Mutations in a minibinder modelled against a PadR family protein

The starting design was a 66-residue helical minibinder that lay with its first helix across an acidic face of the target, a transcription regulator PadR N-terminal domain-containing protein.

Target sequence: MSKSDDKGYNTHPNGDSTDAQLVSHELQEFADLTAFQRDILQILSNEDDQEAYGLRTKRQLETLYGAEVNHGRLYPNLDQLVEEGLIAKSELDKRTNNYALTELAAELLDQRRAWERGEE

Starting binder sequence: QLSKAERIRLKRRVYRQANRVNDRLRQGELSGEDAAAFRAMYRAINRKPTDDALQEFLAFLERLLQ

Predicted structure:
Amino acid sequence: MSKSDDKGYNTHPNGDSTDAQLVSHELQEFADLTAFQRDILQILSNEDDQEAYGLRTKRQLETLYGAEVNHGRLYPNLDQLVEEGLIAKSELDKRTNNYALTELAAELLDQRRAWERGEE
Amino acid sequence: QLSKAERIRLKRRVYRQANRVNDRLRQGELSGEDAAAFRAMYRAINRKPTDDALQEFLAFLERLLQ
Repeated sequence: MSKSDDKGYNTHPNGDSTDAQLVSHELQEFADLTAFQRDILQILSNEDDQEAYGLRTKRQLETLYGAEVNHGRLYPNLDQLVEEGLIAKSELDKRTNNYALTELAAELLDQRRAWERGEE
Repeated sequence: QLSKAERIRLKRRVYRQANRVNDRLRQGELSGEDAAAFRAMYRAINRKPTDDALQEFLAFLERLLQ
């Protein structure tokens, strides 16, 4: 059984105004991410140099969720974040894939944190 | 003078294109000169992404990608 938004048919005019999406462009990249992908970015942001090996990222996600995170879930999501320009593969790591936040992702995370704290 | 939204859009395009060139770099598909230029410009925008630096890097990236 779903709790419908019965009283709110004009409460959320998003999508009713084309120009509202210009204002939301700064956060659009995060709006298109899954929660799993945002968790990956947050984990990388917590690293000293904002980068980590894929295996370390996997272990940190498993600690967060209290459950195994398999390769078939993790690596396609890392590849998608690379394609979106939010993380980059390090050329210098010849033993495993090392992933680093781009400056764009760091900025978007900072904006999200400010929004969550009411500082915007 | 870019707006905040325009700068985010520019950064998004820059990093998407940079990752595509980085794939070529990792596969050995760039000249030594282009690889060195790519690395220098990538480090520069990661340290200080001024609008001029972003636009210069994008022009370089798009030349390599056609």

Binder K4, K11 and R12 formed salt bridges with target glutamates, while binder I8 and Y15 rested against target L104. Further along, binder N19, N22 and R26 hydrogen-bonded to the backbone in and around the target's I87–K89 strand. All structures were computed, and each mutation's effect was judged from the predicted interface rather than measured. Mutated positions always belong to the binder.

The first candidate was A5P/R12H/R20V/L25F. A5 had grazed target L22 and E26, R12 had paired with target E29, L25 had touched target E91, and R20 had no steady partner. Predicted affinity was lower. H12 hydrogen-bonded to the target E84 backbone but lacked the salt bridge, one possible cost among several.

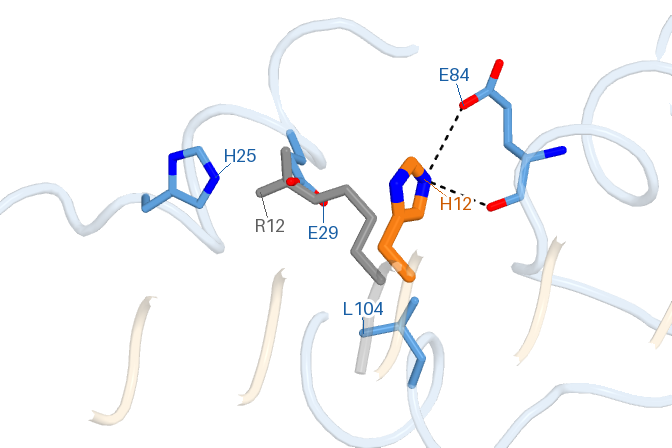
R12H near target E29, E84 and L104, with the old side chain gray, the new one orange and target residues blue. In every panel, a dashed line is a polar contact in that particular model; only those that persist from model to model count as bonds in the text.

A5G alone removed the methyl group beside target L22 and E26. It gave a predicted gain and became the best design so far. The G5 backbone hydrogen-bonded to target D19, as did binder S3, and binder K4 reached target V23. Binder R12 exchanged target E29 for E26 and E84. Having no side chain here probably let the helix start sit closer to the target.

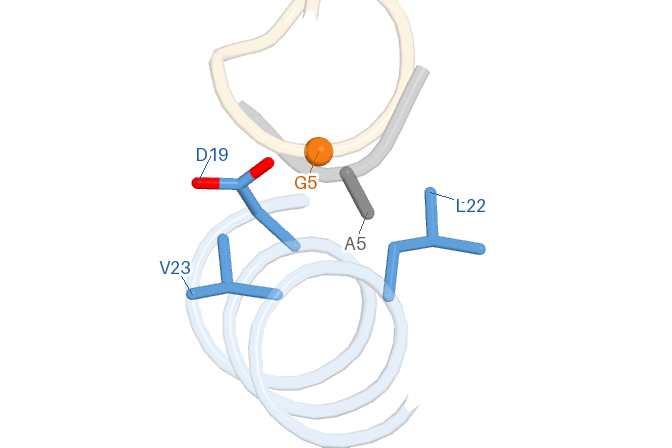
A5G near target D19, L22 and V23, with the old binder overlaid on the new pose.

I8V/R12Q/L25D/R26N altered I8, against target E26; R12, paired with target E26 and E84; and L25 and R26, beside target E91 and K89 respectively. The predicted loss was large, and the binder could not be placed reliably. Removing positive charge and adding an aspartate plausibly suited this acidic surface poorly.

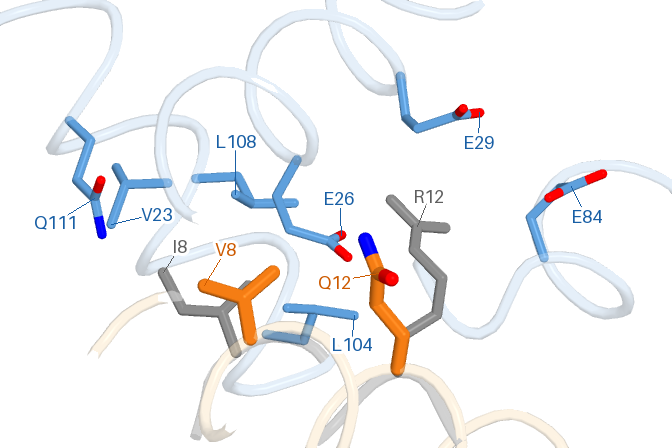
R12Q and I8V overlaid on the earlier pose, near target V23, E26, E84 and L104.

In Q1Y/G5R/E6Q/R26Y, Q1 had been free, G5 bonded to target D19, E6 loosely beside D19 and L22, and R26 against target K89. Predicted affinity fell sharply, leaving no dependable pose. Arginine may have crowded the close approach at position 5, though it was not tested alone.

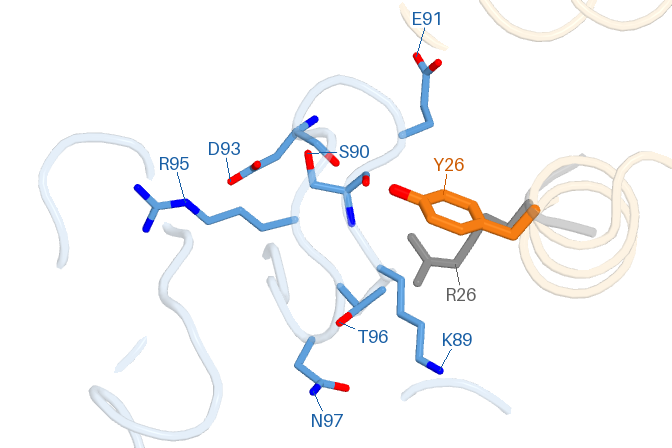
R26Y overlaid on the earlier pose, near target K89, S90, E91 and N97.

R16W/N19R/Y42L replaced R16, paired with target E84; N19, bonded to the target V82 and I87 backbone; and Y42, at the fringe near target A88. A large predicted loss followed, with the placement uncertain. A long arginine would probably struggle to reproduce asparagine's short-range backbone bonds.

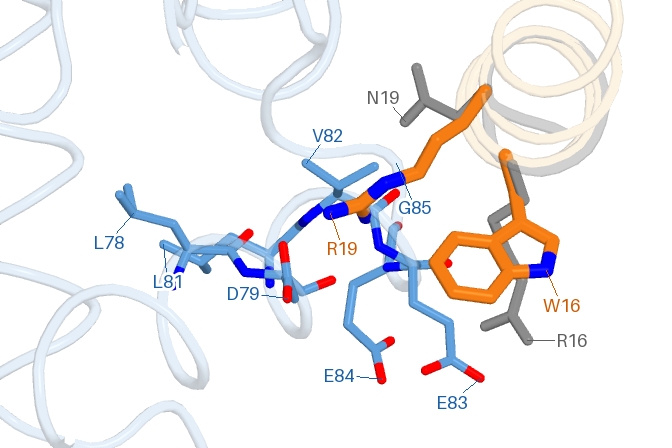
N19R and R16W overlaid on the earlier pose, near target V82, E83, E84 and G85.

K11M changed a lysine that had bridged target E103 and E107 while lying against L104. Predicted affinity was much lower. Methionine still touched target E103 and L104, but the pose shifted and binder Y15 lost both. Since methionine offers similar length without charge, the lysine's positive tip appeared to hold the helix in register.

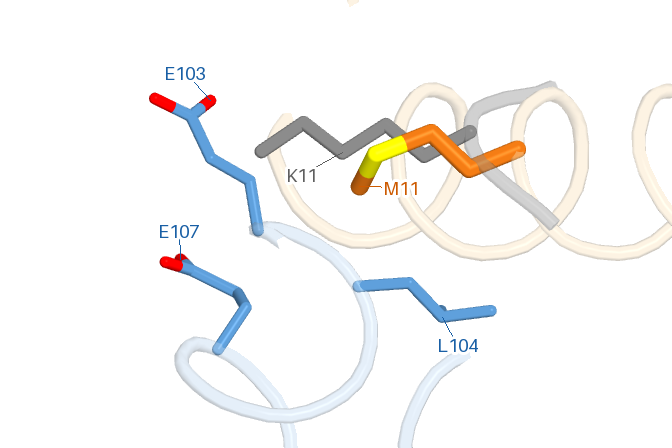
K11M among target E103, L104 and E107.

G5P replaced the glycine whose backbone bonded to target D19. The result was a predicted loss. Proline leaned on target L22, and the contacts of binder S3 with target D19 and binder K4 with target V23 disappeared. Proline has no backbone NH to donate, and its ring probably held the helix away.

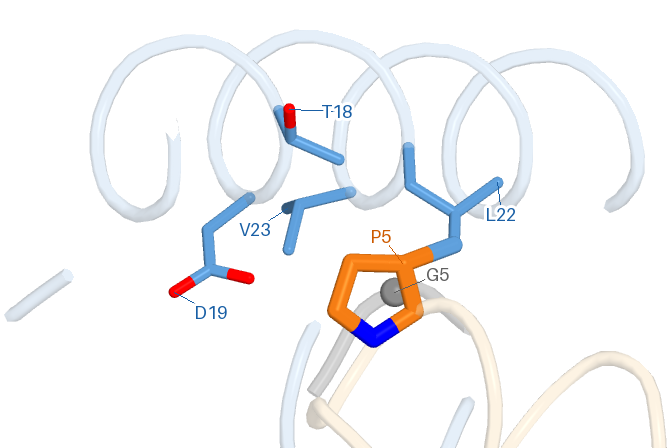
G5P near target D19, L22 and V23.

K4L/I8L/R16K changed residues that had touched target D19 and V23, E26, and E84, respectively. Predicted affinity rose, and all three mutations were carried forward. L4 kept the V23 contact, L8 spread across target V23, E26 and E107, and K16 stayed against E84 without a salt bridge. Better nonpolar packing around V23 was a plausible but unisolated cause.

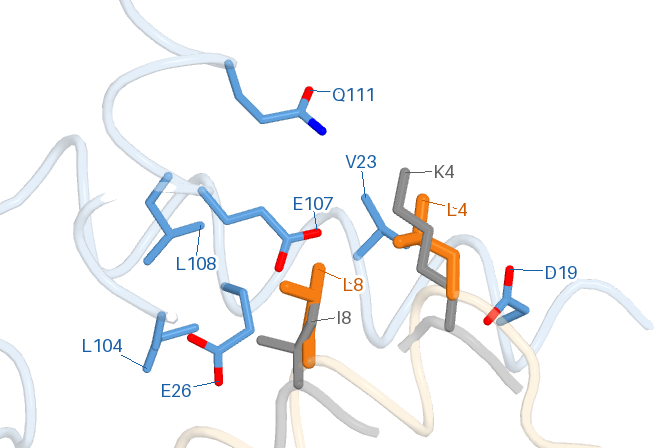
I8L and K4L near target V23, E26, L104 and E107.

R12V/N22Y/P49K affected R12, paired with target E26 and E84; N22, bonded to the target K89 backbone; and P49, resting on target E103. This candidate showed a large predicted loss. Y22 found a backbone bond to target E91, but K49 only skimmed E103, and V12 retained nonpolar contact alone. The missing arginine salt bridges were a likely contributor.

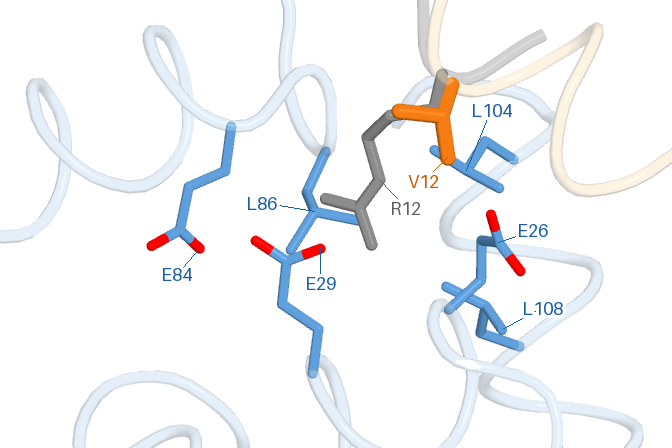
R12V near target E26, E84 and L104.

Y15F/Y42W/R43P involved Y15, lying over target G85 and T102–L104; Y42, lightly touching target A88 and T102; and R43, which had no stable contact. Predicted affinity was higher, making this the best design so far. F15 kept the same partners, suggesting the hydroxyl was dispensable. W42 settled on A88, and binder N46 bonded to the target L101 and E103 backbone, so closer engagement of the second helix may have helped.

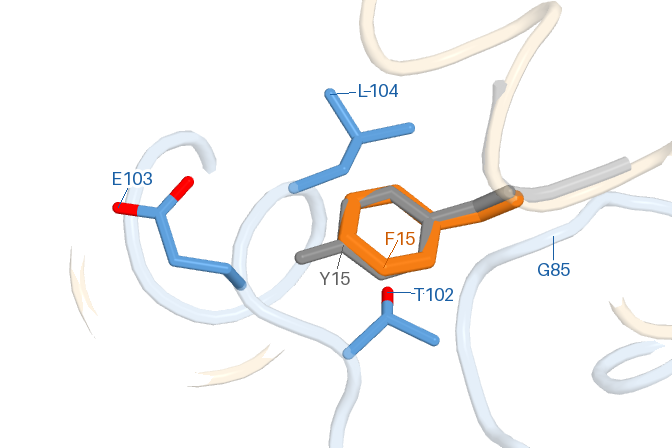
Y15F against target G85, T102, E103 and L104.

N22S shortened the side chain bonded to the target K89 backbone. Predicted affinity was essentially unchanged, and N22 was retained. Serine only brushed K89, implying that this hydrogen bond contributed little.

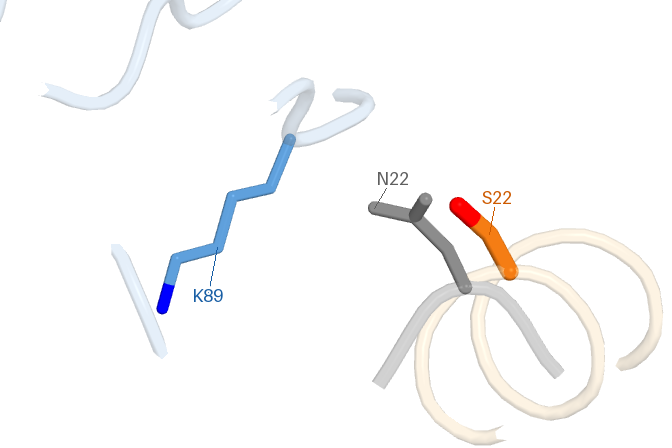
N22S beside target K89.

In L4Y/R12G/R26Q, L4 had covered target V23, R12 had paired with target E26 and E84, and R26 had bonded to target S90 and N97. Predicted affinity dropped steeply. Y4 added hydrogen bonds to target E107 and Q111, and Q26 met target E91, but G12 kept only a faint contact with target L104. The new bonds apparently could not offset removal of the arginines.

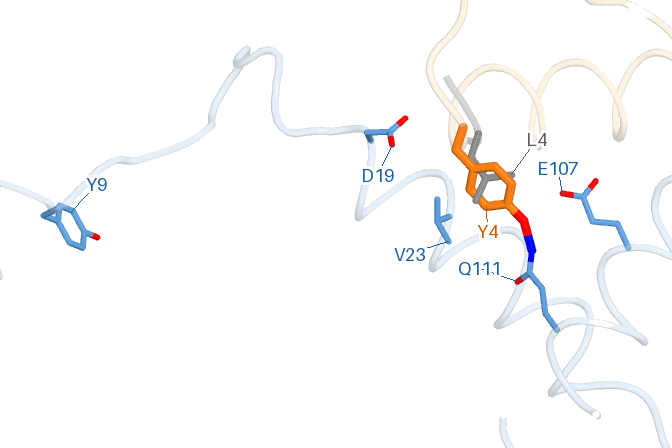
L4Y near target V23, E107 and Q111.

L4T/E6V/R12G/F15L changed L4 on target V23, E6 near target D19 and L22, R12 between target E26 and E84, and F15 over target G85 and T102–L104. The predicted loss was large, and no reliable arrangement emerged. Shrinking positions 4, 12 and 15 together probably removed too much contact surface, along with a central charge.

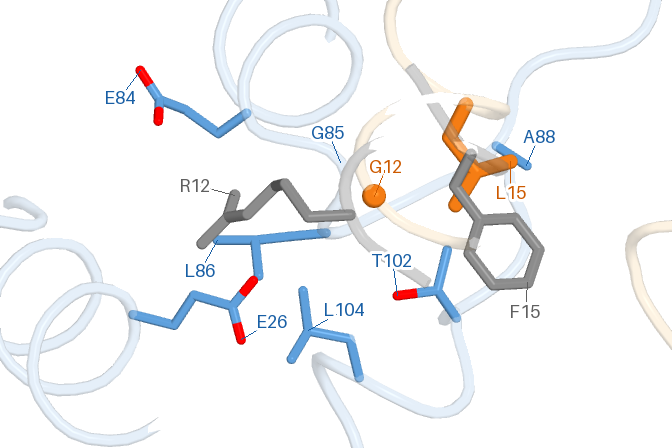
F15L and R12G overlaid on the earlier pose, near target E26, E84, G85, T102 and L104.

S3P/N22Y/R26K/N46I replaced four hydrogen-bonding residues, whose respective target partners had been D19, K89, S90 and N97, and L101 and E103. The combination produced a predicted gain and became the best design so far. P3 rested on target D19, Y22 lay along target K89 and bonded to the E91 backbone, K26 bonded to the target E91 and K94 backbone, and I46 covered target A88 and S90. A fuller grip on this strand and loop may explain the gain. N22Y had also appeared in a losing candidate, so its own effect remained unresolved.

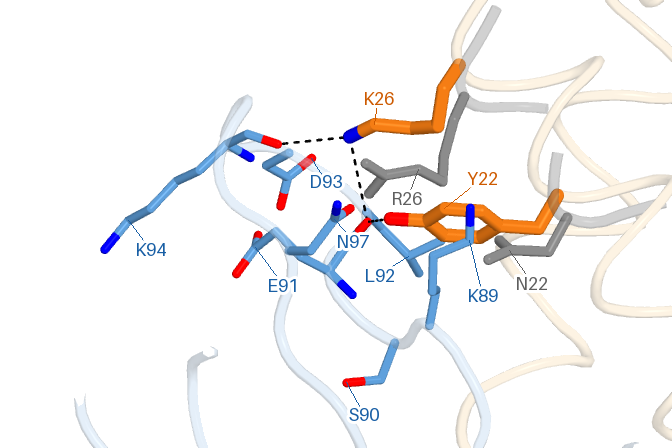
R26K and N22Y near target K89, S90, E91 and K94.

K16E/K26E/I46F altered K16 beside target E84, K26 on the target E91 and K94 backbone, and I46 on target A88 and S90. Predicted affinity was far lower. Binder E16 remained against E84, binder E26 lost the backbone bonds, and F46 touched target A88 and T102. The charge reversals probably introduced repulsion, although the larger ring could also have interfered.

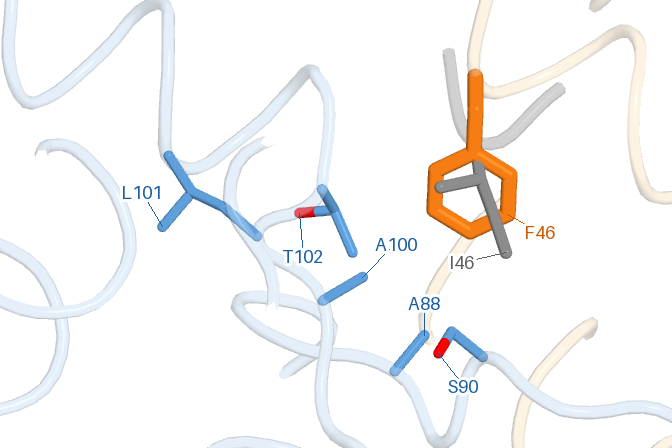
I46F near target A88, S90 and T102.

L8F/R12Y/Y22D/P49L changed L8, nestled among target V23, E26, L104, E107 and L108; R12, paired with target E26 and E84; Y22, along target K89 and E91; and P49, on target E103. A large predicted loss resulted, without a trustworthy pose. The aromatic rings at 8 and 12 may have crowded the site while giving up the arginine's charge.

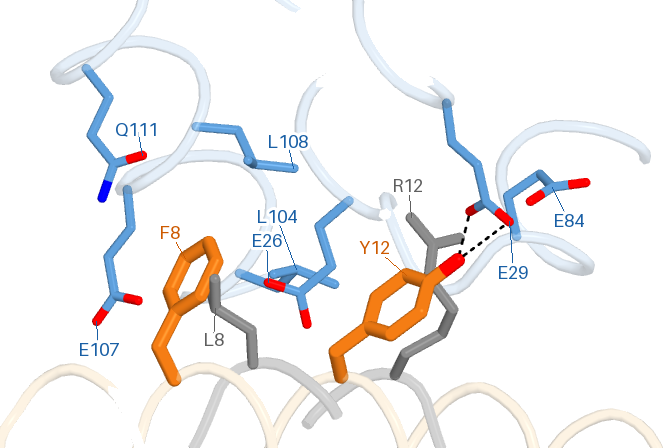
R12Y and L8F overlaid on the earlier pose, near target E26, E84, L104 and L108.

L8N/R12K/K16A/Y22Q revisited L8, R12 and Y22, with the same target partners, and also changed K16 beside target E84. Predicted affinity was much lower, and the binder's position was unresolved. Keeping a positive charge at 12 did not preserve the interface in this combination. Asparagine probably suited the nonpolar patch around position 8 poorly.

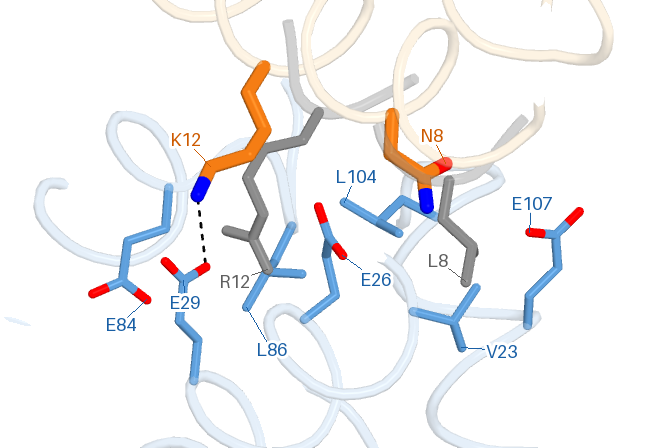
R12K and L8N overlaid on the earlier pose, near target V23, E26, E84 and L104.

In E6Q/N19I/Y22H, E6 had bonded to target D19 through its backbone, N19 to the target V82, I87 and K89 backbone, and Y22 to the target E91 backbone. The predicted loss was large. Q6 kept its bond, whereas H22 had no lasting contact and I19 merely lay against target V82 and E83. Isoleucine's side chain cannot hydrogen-bond, which likely loosened the hold on the strand.

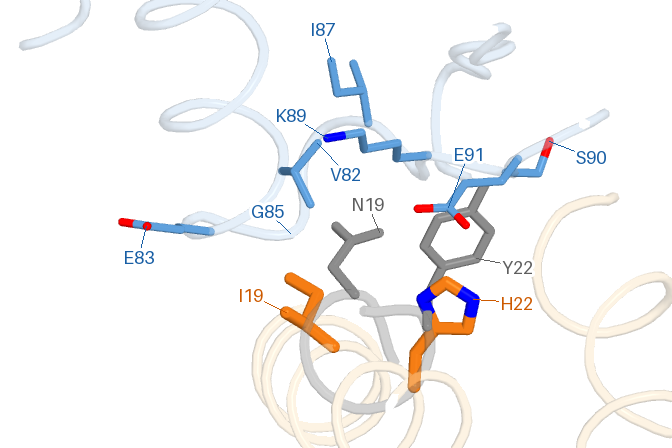
N19I and Y22H near target V82, E83, I87, K89 and E91.

G5L/N19S/R47H/K48A replaced G5 at target D19, N19 with its bonds to the target backbone, and R47 and K48, both marginally near target E103. Predicted affinity fell far below that of the best design so far. The pose shifted, L5 met target L22, S19 lost the backbone bonds, and H47 and A48 had no steady partners. Binder P3, L4 and E6 lost their contacts with target D19 and V23, consistent with bulk at position 5 displacing the helix start.

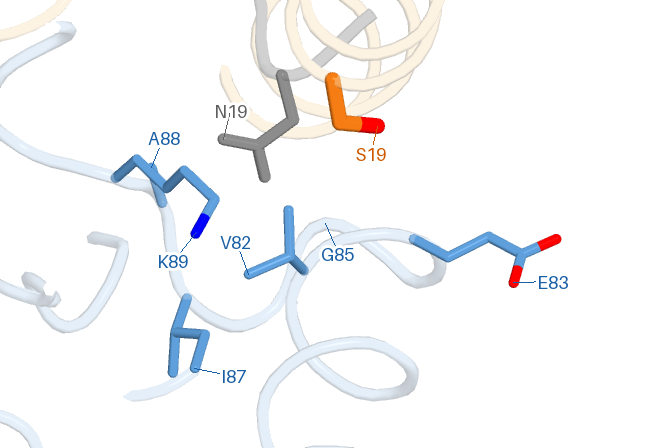
N19S near target V82, I87 and K89.

The best design overall was the S3P/N22Y/R26K/N46I candidate, which also carried A5G, K4L/I8L/R16K and Y15F/Y42W/R43P. Its interface was modelled with confidence, and its predicted affinity was far higher than that of the starting design.

Final binder sequence: QLPLGERLRLKRRVFKQANRVYDRLKQGELSGEDAAAFRAMWPAIIRKPTDDALQEFLAFLERLLQ

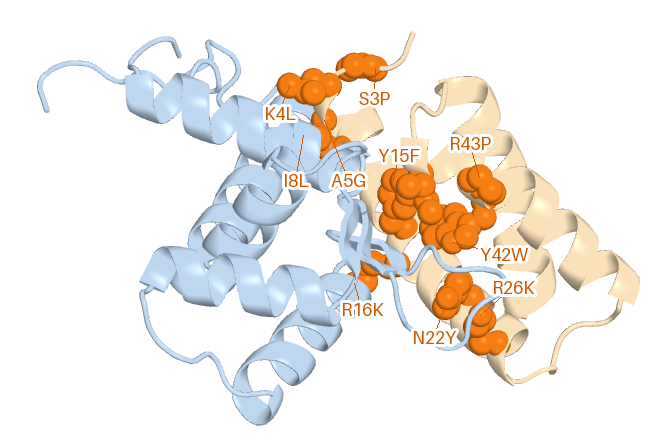
The final complex, with the target pale blue, the binder pale orange and side chains that differ from the start shown as orange spheres.

Overall, the predictions favored a first helix that combined close packing with well-placed positive charge. Single mutations gave the clearest evidence, supporting glycine at binder position 5, beside target D19, and lysine at 11, facing target E103 and E107. Grouped mutations pointed to R12 between target E26 and E84, and N19 against the target V82, I87 and K89 backbone. Every candidate replacing either showed a predicted loss, though always alongside other changes.

Around these anchors, the predictions favored leucines at binder positions 4 and 8 on the patch around target V23, and an aromatic ring at 15 over target G85 and T102. Binder Y22, K26, W42 and I46 covered the target's A88–K94 stretch, with their individual contributions untested. The changes to avoid, by these predictions, were added bulk at 5, loss of charge at 11 or 12, loss of the amide at 19, and acidic residues facing the target's glutamates.